Interviewer: The target is a DUF4426 domain-containing protein from unclassified Oleiphilus.

Target sequence: MNSAMIRTLTSLIFLLTTFLSVAANAEKKEVFPGPDGSDYEVHYIAFASTFLDEEVARQYQLVRSRSLGLVNISIIKVDKEGKRKAVGGSVQAEMINEIRQSQFLSFQQVIEGDAIYYLAQLQYREGDLLTFDVTVYPQGGTQPLKLRFTQNFYND

Starting nanobody, numbered sequentially along the chain: QLQLVESGGGLVQAGGSMRLSCAASRNVLNYLVGWHRQAPGKQRELVAKILLAFAGHADSVKGRFTISRDNTKNTVYLQMNSLKVEDTAVYYCAASTGDSSEAYWGQGTQVTVSS

The predicted pose of the binder on its target:
Amino acid sequence: MNSAMIRTLTSLIFLLTTFLSVAANAEKKEVFPGPDGSDYEVHYIAFASTFLDEEVARQYQLVRSRSLGLVNISIIKVDKEGKRKAVGGSVQAEMINEIRQSQFLSFQQVIEGDAIYYLAQLQYREGDLLTFDVTVYPQGGTQPLKLRFTQNFYND
Amino acid sequence: QLQLVESGGGLVQAGGSMRLSCAASRNVLNYLVGWHRQAPGKQRELVAKILLAFAGHADSVKGRFTISRDNTKNTVYLQMNSLKVEDTAVYYCAASTGDSSEAYWGQGTQVTVSS
């Protein structure tokens, strides 16, 4: 086999395995039925503020520290044709630690082009496992959307 | 699973501009998405990253490159201005969830900057 044939066969096998591979990766979202045959997707992520570069944190007036984290909630409406659009709303969350102490988070809206983000800052200690009880009232919706997720916070 | 396809590369003169696109096969809203590059004989390096609205850029490209996203199209962009010969590389899009060490990579797109 010459080098050109070997490269060609290797490329075909790589392409086939790539397309046939099933990668199990948990999406951080919950799907809820909406009005008129639509769905709401509530996307969530919690992360340490040290994930951000110092310049980025400063640009968005966020405090970067080893004891401060962020929660993002984003609301996507998916119409019956599958068209996706960010929508606004009201977001409430209670943060609960492992000894059942809780506090409500204060969300601010950040708009970036067509994207709408609901961001809250939180305090954590190294190794905390925090539970978030979230209630979303999407604009144009008729029912609150409720979800719960957990996140471990570590500094690396 | 998640697939990423880069496009927009090619040949450009120094001082020129180019926009790269990374089309994702599904929503990457909660993914950390990065542009990486690998010049001949060099290690792959992060050029820019975006998580939600939060963008960051390597010092070597600050003020010249801008990462951005369009969530309605599942696409992340790299706008490259004031291109230099040293920007010549294969540019890769990568995405990860932030709570996993695994990343999904595109096939890469060649950018060649001529003097």

Designer: All structures and effects of swaps here are inferred from computed predictions, not measured.

Interviewer: Tell me whether swapping the binder's Phe54 to Arg, in CDR2, affects binding.

Designer: It seems to: predicted binding weakens sharply. Phe54 nestles against target Val56, Tyr60, Leu62 and Leu119, whereas the Arg candidate has no reliable placement. This greasy patch probably resists burying a charge.

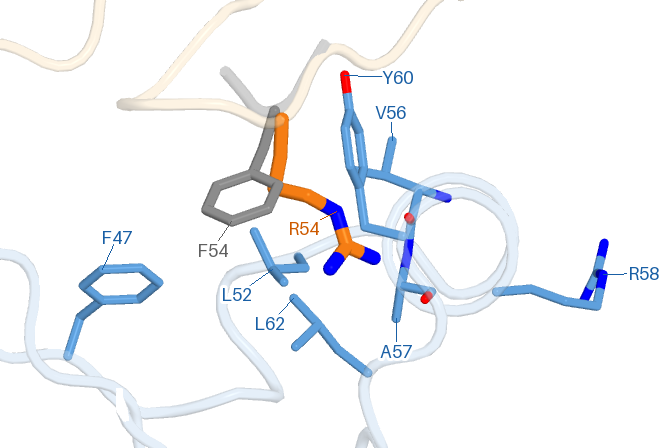
Phe54 to Arg, overlaid on the earlier pose, with the old side chain gray, the new one orange, and target residues including Val56, Tyr60 and Leu62 blue. These views use one predicted model apiece and draw its polar contacts as dashes; some don't hold up in repeat predictions, and the text doesn't count them.

Interviewer: What is the expected outcome of His57 to Asn, also in CDR2?

Designer: Binding is likely comparable to the running best. Neither side chain keeps a steady hold on the target, and His57 stays.

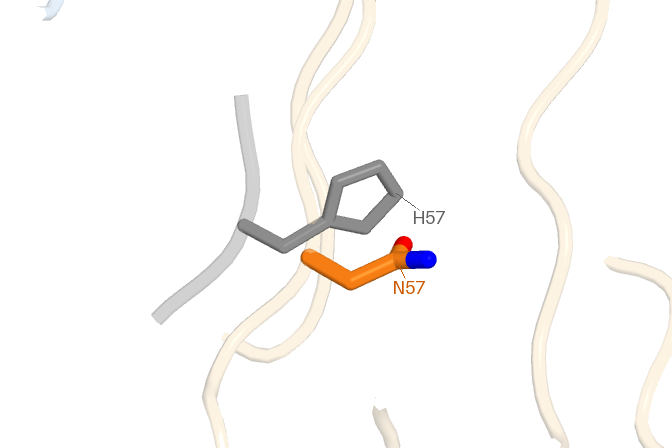
His57 to Asn, with no target residue near enough to draw.

Interviewer: If Leu52 to Gln in CDR2 were the only difference, would binding remain the same?

Designer: Yes, roughly, in the prediction. Leu lies against target Ile45, Phe47, Asn72 and Tyr117, with a backbone hydrogen bond to Tyr117. In a shifted pose, Gln touches Tyr117 and hydrogen-bonds to Asn72, which may offset the lost packing. Leu stays.

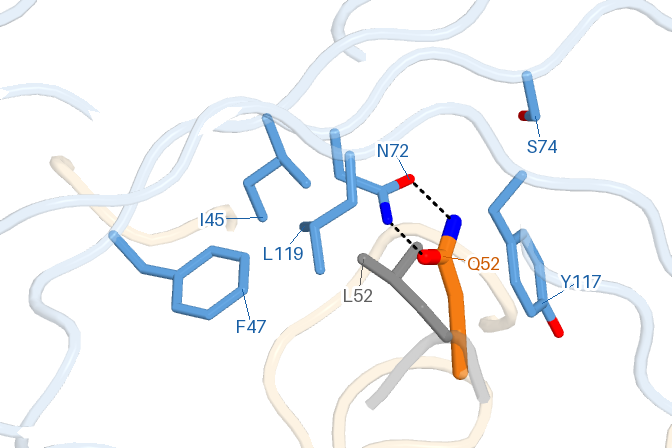
Leu52 to Gln, among target Ile45, Phe47, Asn72 and Tyr117.

Interviewer: What does the binder's Phe54 to Tyr do to affinity?

Designer: It leaves predicted affinity about level. The pose moves, and the ring settles among target Phe47, Phe51, Leu52, Tyr60 and Leu119, with a hydrogen bond to Asn72. That may balance the binder's lost hydrogen bonds to target Tyr117. Phe stays.

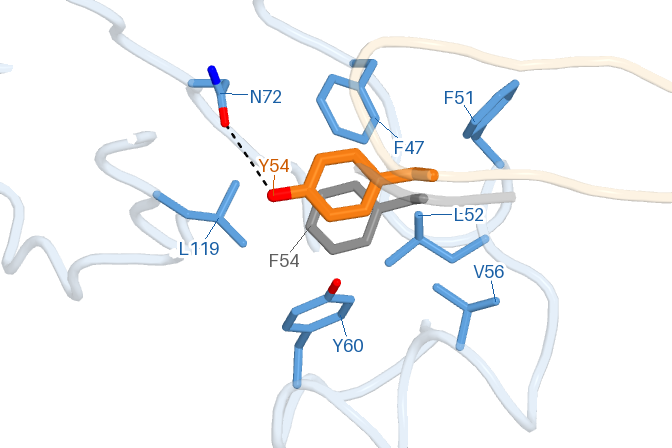
Phe54 to Tyr, with target Phe47, Phe51, Tyr60 and Asn72.

Interviewer: Does Tyr104 to Phe, in CDR3, affect binding?

Designer: It doesn't appear to in the model. Removing the hydroxyl costs a hydrogen bond to target Asn25, which seems dispensable. The swap is not kept.

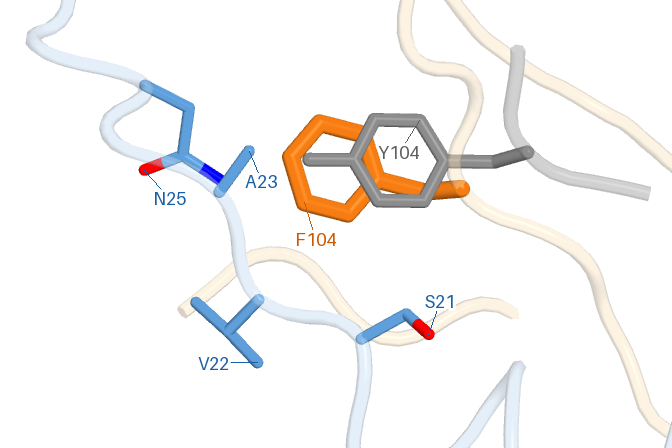
Tyr104 to Phe, near target Ala23 and Asn25.

Interviewer: Give me the expected outcome of the binder's Leu52 to Met.

Designer: Binding is likely impaired relative to the running best. Leu's fit against target Ile45, Phe47 and Tyr117 gives way to an uncertain pose. Since Gln is tolerated and Met is not, hydrophobicity alone cannot explain this position.

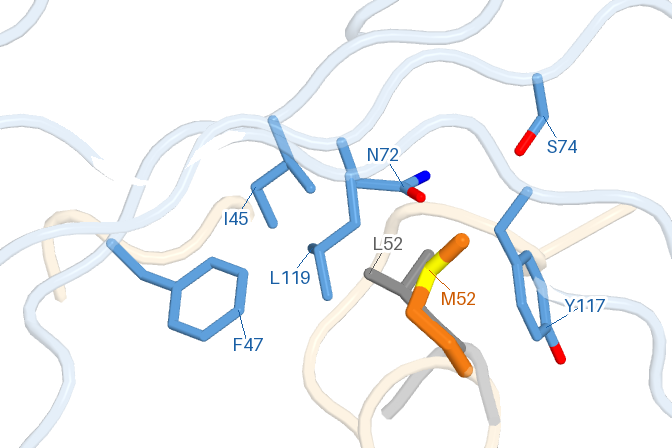
Leu52 to Met, beside target Ile45, Phe47 and Tyr117.

Interviewer: With only the binder's Tyr104 to Val, would binding remain the same?

Designer: Yes, it is predicted to stay similar. The bond to target Asn25 goes, as does one between framework Asn71 and target Tyr117. Even the ring seems unnecessary, though the starting design remains the running best.

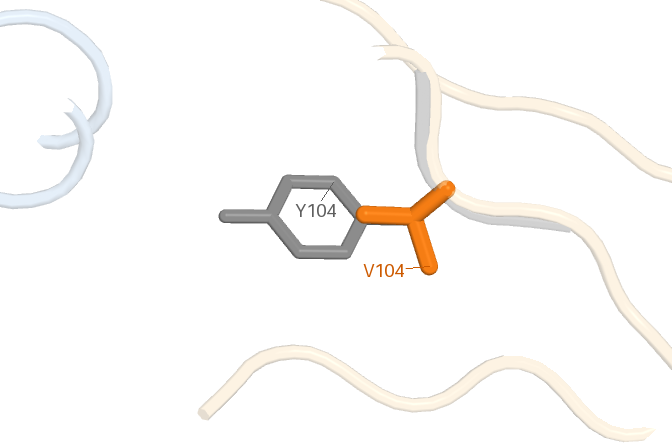
Tyr104 to Val, with the old binder overlaid on the new pose and no target residue close enough to draw.

Interviewer: What does Ala53 to Phe, in CDR2, do to affinity?

Designer: It raises predicted affinity. Ala touches target Glu112 and Tyr117, and its backbone bonds to Tyr60. Phe keeps all that and adds packing against Tyr60, Val110 and Leu119, probably filling hydrophobic space a methyl cannot reach. Binder Asp99 also gains a hydrogen bond to target Gln151, while binder Leu52 loses its bond to Tyr117. This candidate becomes the running best.

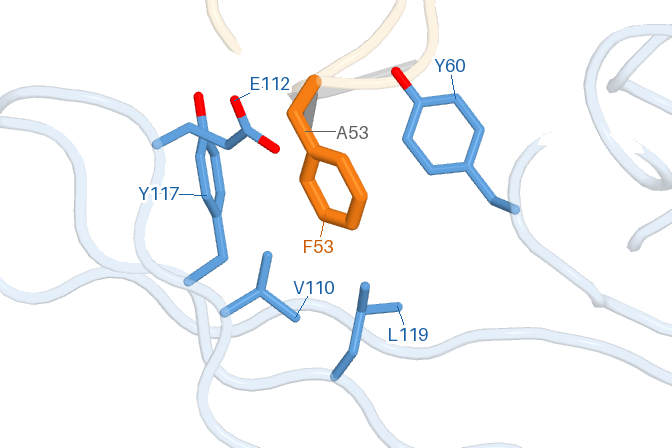
Ala53 to Phe, among target Tyr60, Val110, Glu112, Tyr117 and Leu119.

Interviewer: With Phe53 in the binder, tell me whether Phe54 to Tyr affects binding.

Designer: It seems to: modelled binding weakens greatly. The ring gains target Phe47 but leaves Tyr60 and Leu62. Binder Phe53 loses its backbone bond to Tyr60, and binder Lys49 its salt bridge to target Asp53. The same swap is tolerated beside Ala53, so the bulkier neighbour may leave less room to accommodate a hydroxyl.

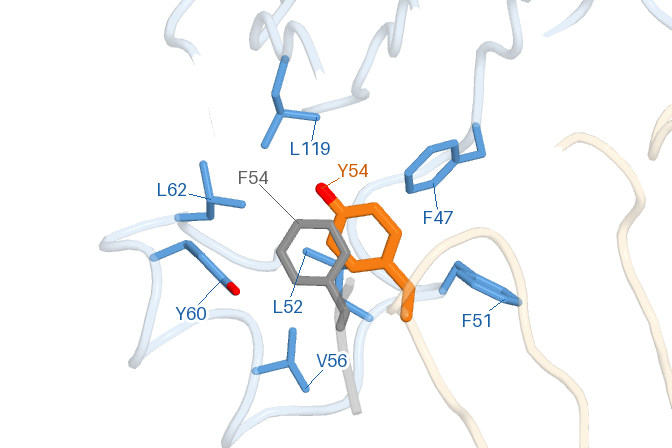
Phe54 to Tyr, with target Phe47, Leu52, Val56, Tyr60 and Leu119.

Interviewer: What outcome is expected for Asn30 to Leu, in CDR1?

Designer: Binding is likely much impaired. Asn hydrogen-bonds to the target backbone at Glu27 and Tyr44 and rests against Ile45. Leu yields no dependable pose, perhaps because its side chain offers those polar backbone groups no partner.

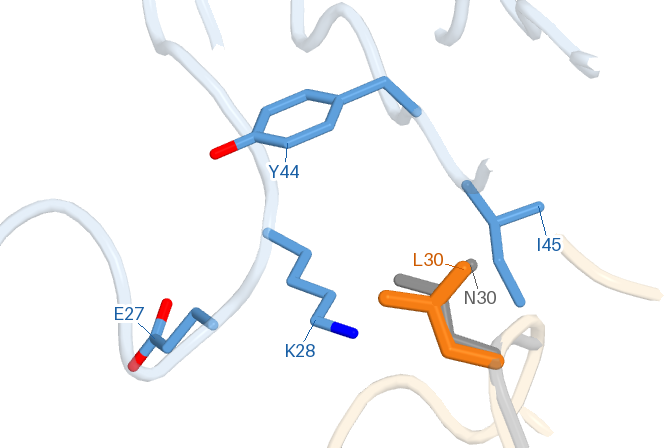
Asn30 to Leu, near target Glu27, Lys28, Tyr44 and Ile45.

Interviewer: If Asp99 to Leu in CDR3 were the only change, would binding hold steady?

Designer: Yes, approximately, as computed. A salt bridge to target Lys28 and a hydrogen bond to Gln151 are traded for packing against Gln151. The charge seems optional, but Asp stays.

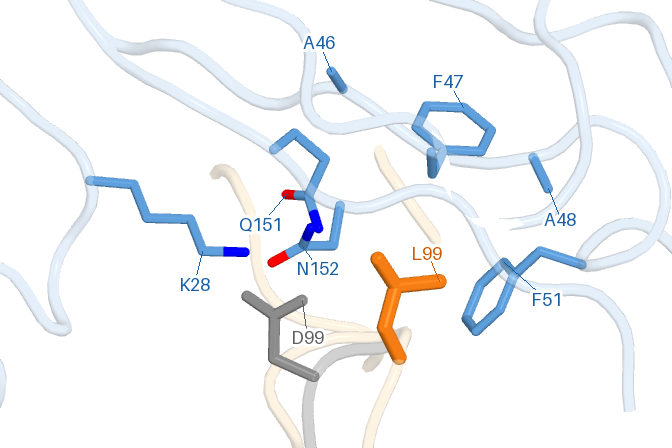
Asp99 to Leu, with target Lys28, Phe47 and Gln151.

Interviewer: What does the binder's Asn30 to Gln do to affinity?

Designer: It raises the expected affinity. Gln gives up Asn's bonds to the target backbone and lies against Lys28. Elsewhere, binder Leu51 reaches target Leu52, and binder Ala55 and Thr72 gain backbone hydrogen bonds to target Gln59 and Arg84, although the bond to Gln151 goes. The longer, still polar side chain may let the wider interface settle better. Gln30 joins Phe53 in the running best.

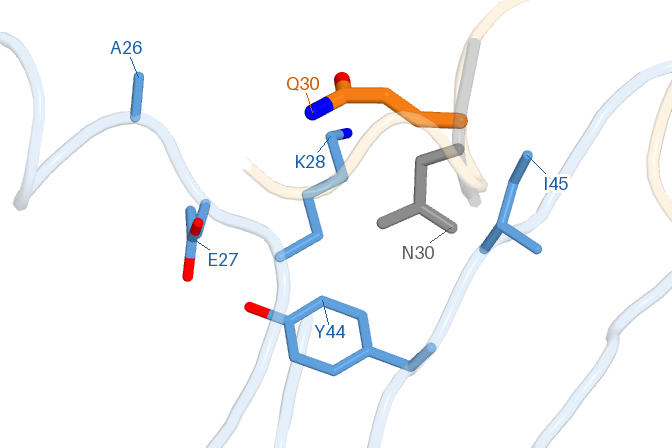
Asn30 to Gln, beside target Glu27, Lys28, Tyr44 and Ile45.

Interviewer: Tell me whether the binder's Phe54 to Leu affects binding.

Designer: It seems to: predicted binding falls steeply. Phe now sits against target Leu52, Tyr60 and Leu70, while the Leu candidate cannot be placed with confidence. A smaller aliphatic group apparently cannot stand in for the ring.

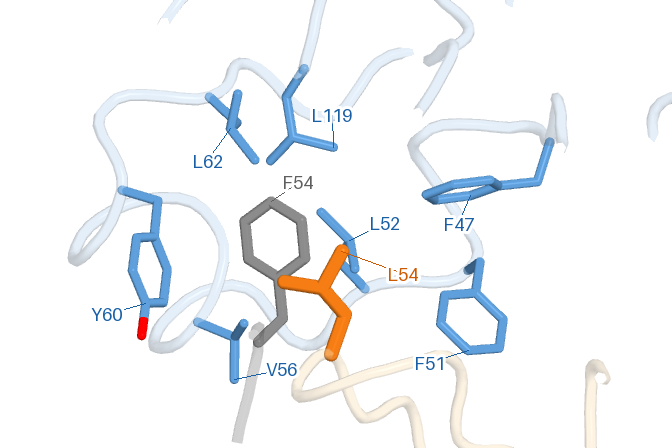
Phe54 to Leu, among target Leu52, Val56, Tyr60 and Leu119.

Interviewer: And the expected outcome of Phe54 to Met?

Designer: Binding is likely far weaker than in the running best. Met touches target Leu52, Val56 and Tyr60, but the contacts recently gained by binder Leu51, Ala55 and Thr72 disappear. The rigid ring may help seat the surrounding interface.

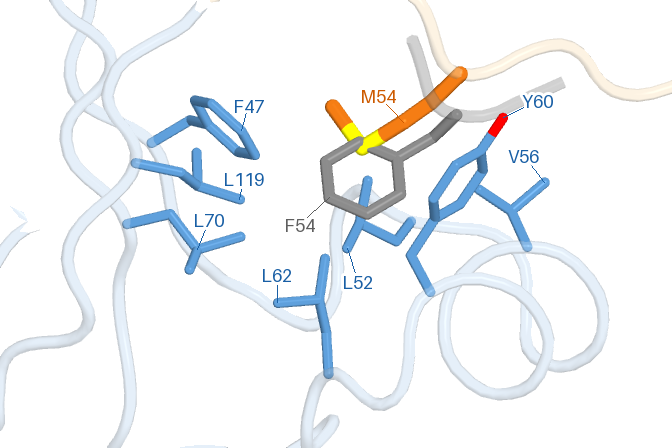
Phe54 to Met, with target Leu52, Val56, Tyr60 and Leu70.

Interviewer: Would binding remain the same with just Asn27 to Arg, in CDR1?

Designer: No, it is predicted to decrease greatly. Asn touches target Glu27 and hydrogen-bonds to His43. Despite that nearby acid, Arg gives no trustworthy pose, suggesting that a short polar fit matters more than an opposite charge.

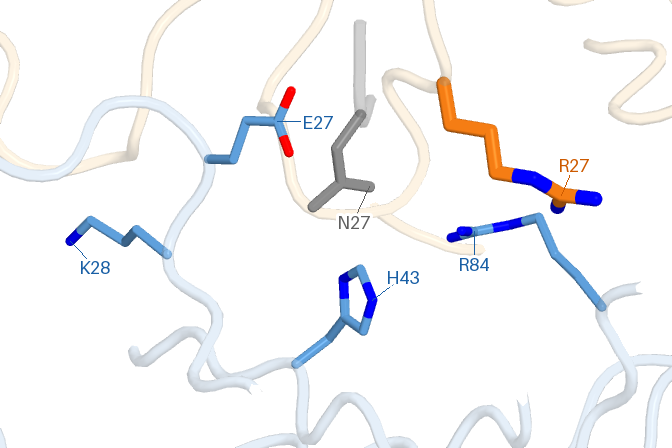
Asn27 to Arg, near target Glu27, Lys28, His43 and Arg84.

Interviewer: What does the binder's Leu52 to Lys do to affinity?

Designer: It reduces modelled affinity severely. Leu rests on target Phe47, Asn72 and Tyr117, and with Lys no convincing complex emerges. Neutral Gln is tolerated in the starting design, so burying a charge may be the difficulty.

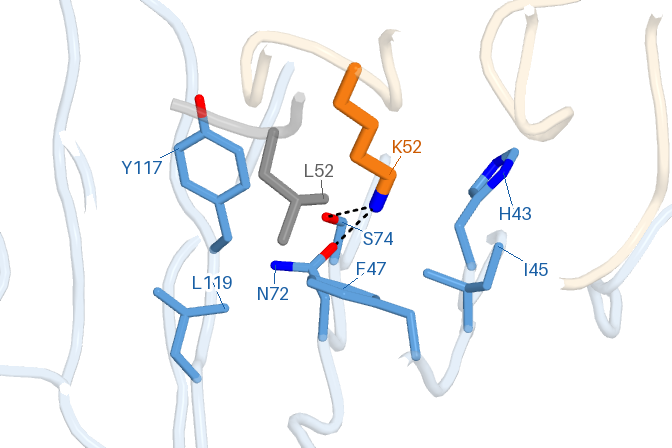
Leu52 to Lys, among target Ile45, Phe47, Asn72 and Tyr117.

Interviewer: Does Gly98 to Pro, in CDR3, affect binding?

Designer: It seems to: predicted binding improves. Gly only grazes target Phe51, whereas Pro presses against Ile45, Phe47 and Phe51. Its ring probably covers that hydrophobic surface and may also stiffen the loop. Binder Asp99 regains its bond to target Gln151, while binder Phe54 leaves target Leu70. Pro98 is carried forward.

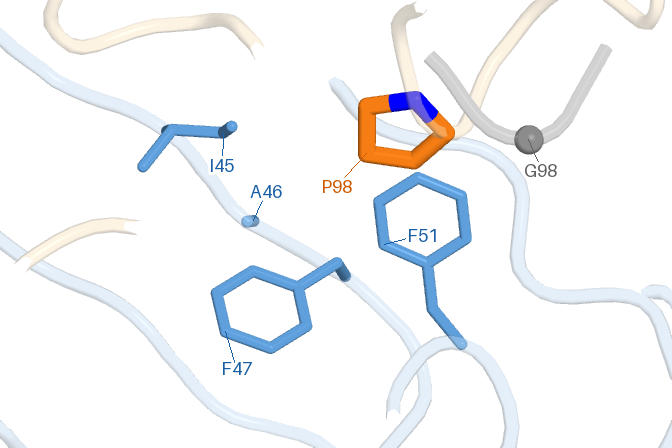
Gly98 to Pro, with the old binder overlaid on the new pose, beside target Ile45, Phe47 and Phe51.

Interviewer: What is the expected outcome of Leu29 to Ala, in CDR1?

Designer: Binding is likely far below the running best. Leu leans on target His43, while Ala makes no lasting contact. The pose shifts, binder Asn27 loses His43 too, and binder Gln30 moves from target Lys28 to His43 and Ile45. Leu's bulk may hold CDR1 in position.

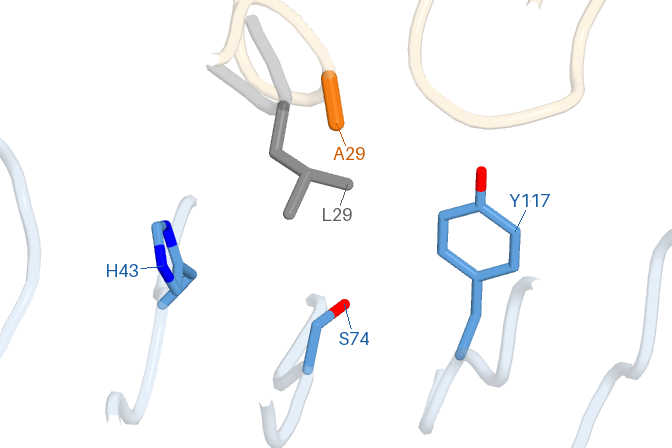
Leu29 to Ala, near target His43, Ser74 and Tyr117.

Interviewer: Which candidate is best overall?

Designer: The one combining Ala53 to Phe, Asn30 to Gln and Gly98 to Pro. It is predicted to bind far better than the start, with a confidently modelled interface.

Its sequence: QLQLVESGGGLVQAGGSMRLSCAASRNVLQYLVGWHRQAPGKQRELVAKILLFFAGHADSVKGRFTISRDNTKNTVYLQMNSLKVEDTAVYYCAASTPDSSEAYWGQGTQVTVSS

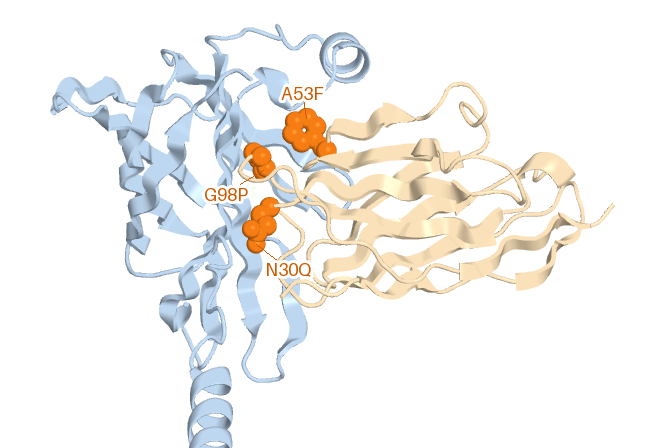
The whole final complex, with the target pale blue, the binder pale orange and side chains that differ from the start as orange spheres.

Interviewer: What does this target want from a binder?

Designer: The predictions favor well-fitted hydrophobic side chains in CDR2: Leu52 against target Ile45, Phe47 and Tyr117, Phe53 reaching target Tyr60, Val110 and Leu119, and Phe54 against target Leu52 and Tyr60. In CDR3, they favor Pro98 over target Ile45, Phe47 and Phe51. In CDR1, they favor short, polar Asn27 and bulky Leu29 at target His43, with polar Gln30 beside target Lys28. Binder positions 57, 99 and 104 tolerate the swaps tried.

They argue against positive charge at binder positions 27, 52 and 54, and against Met at 52, Leu at 30 and Ala at 29. Position 54 looks especially particular: with Phe53 next door, Leu, Met and even Tyr are all predicted to bind far worse than Phe.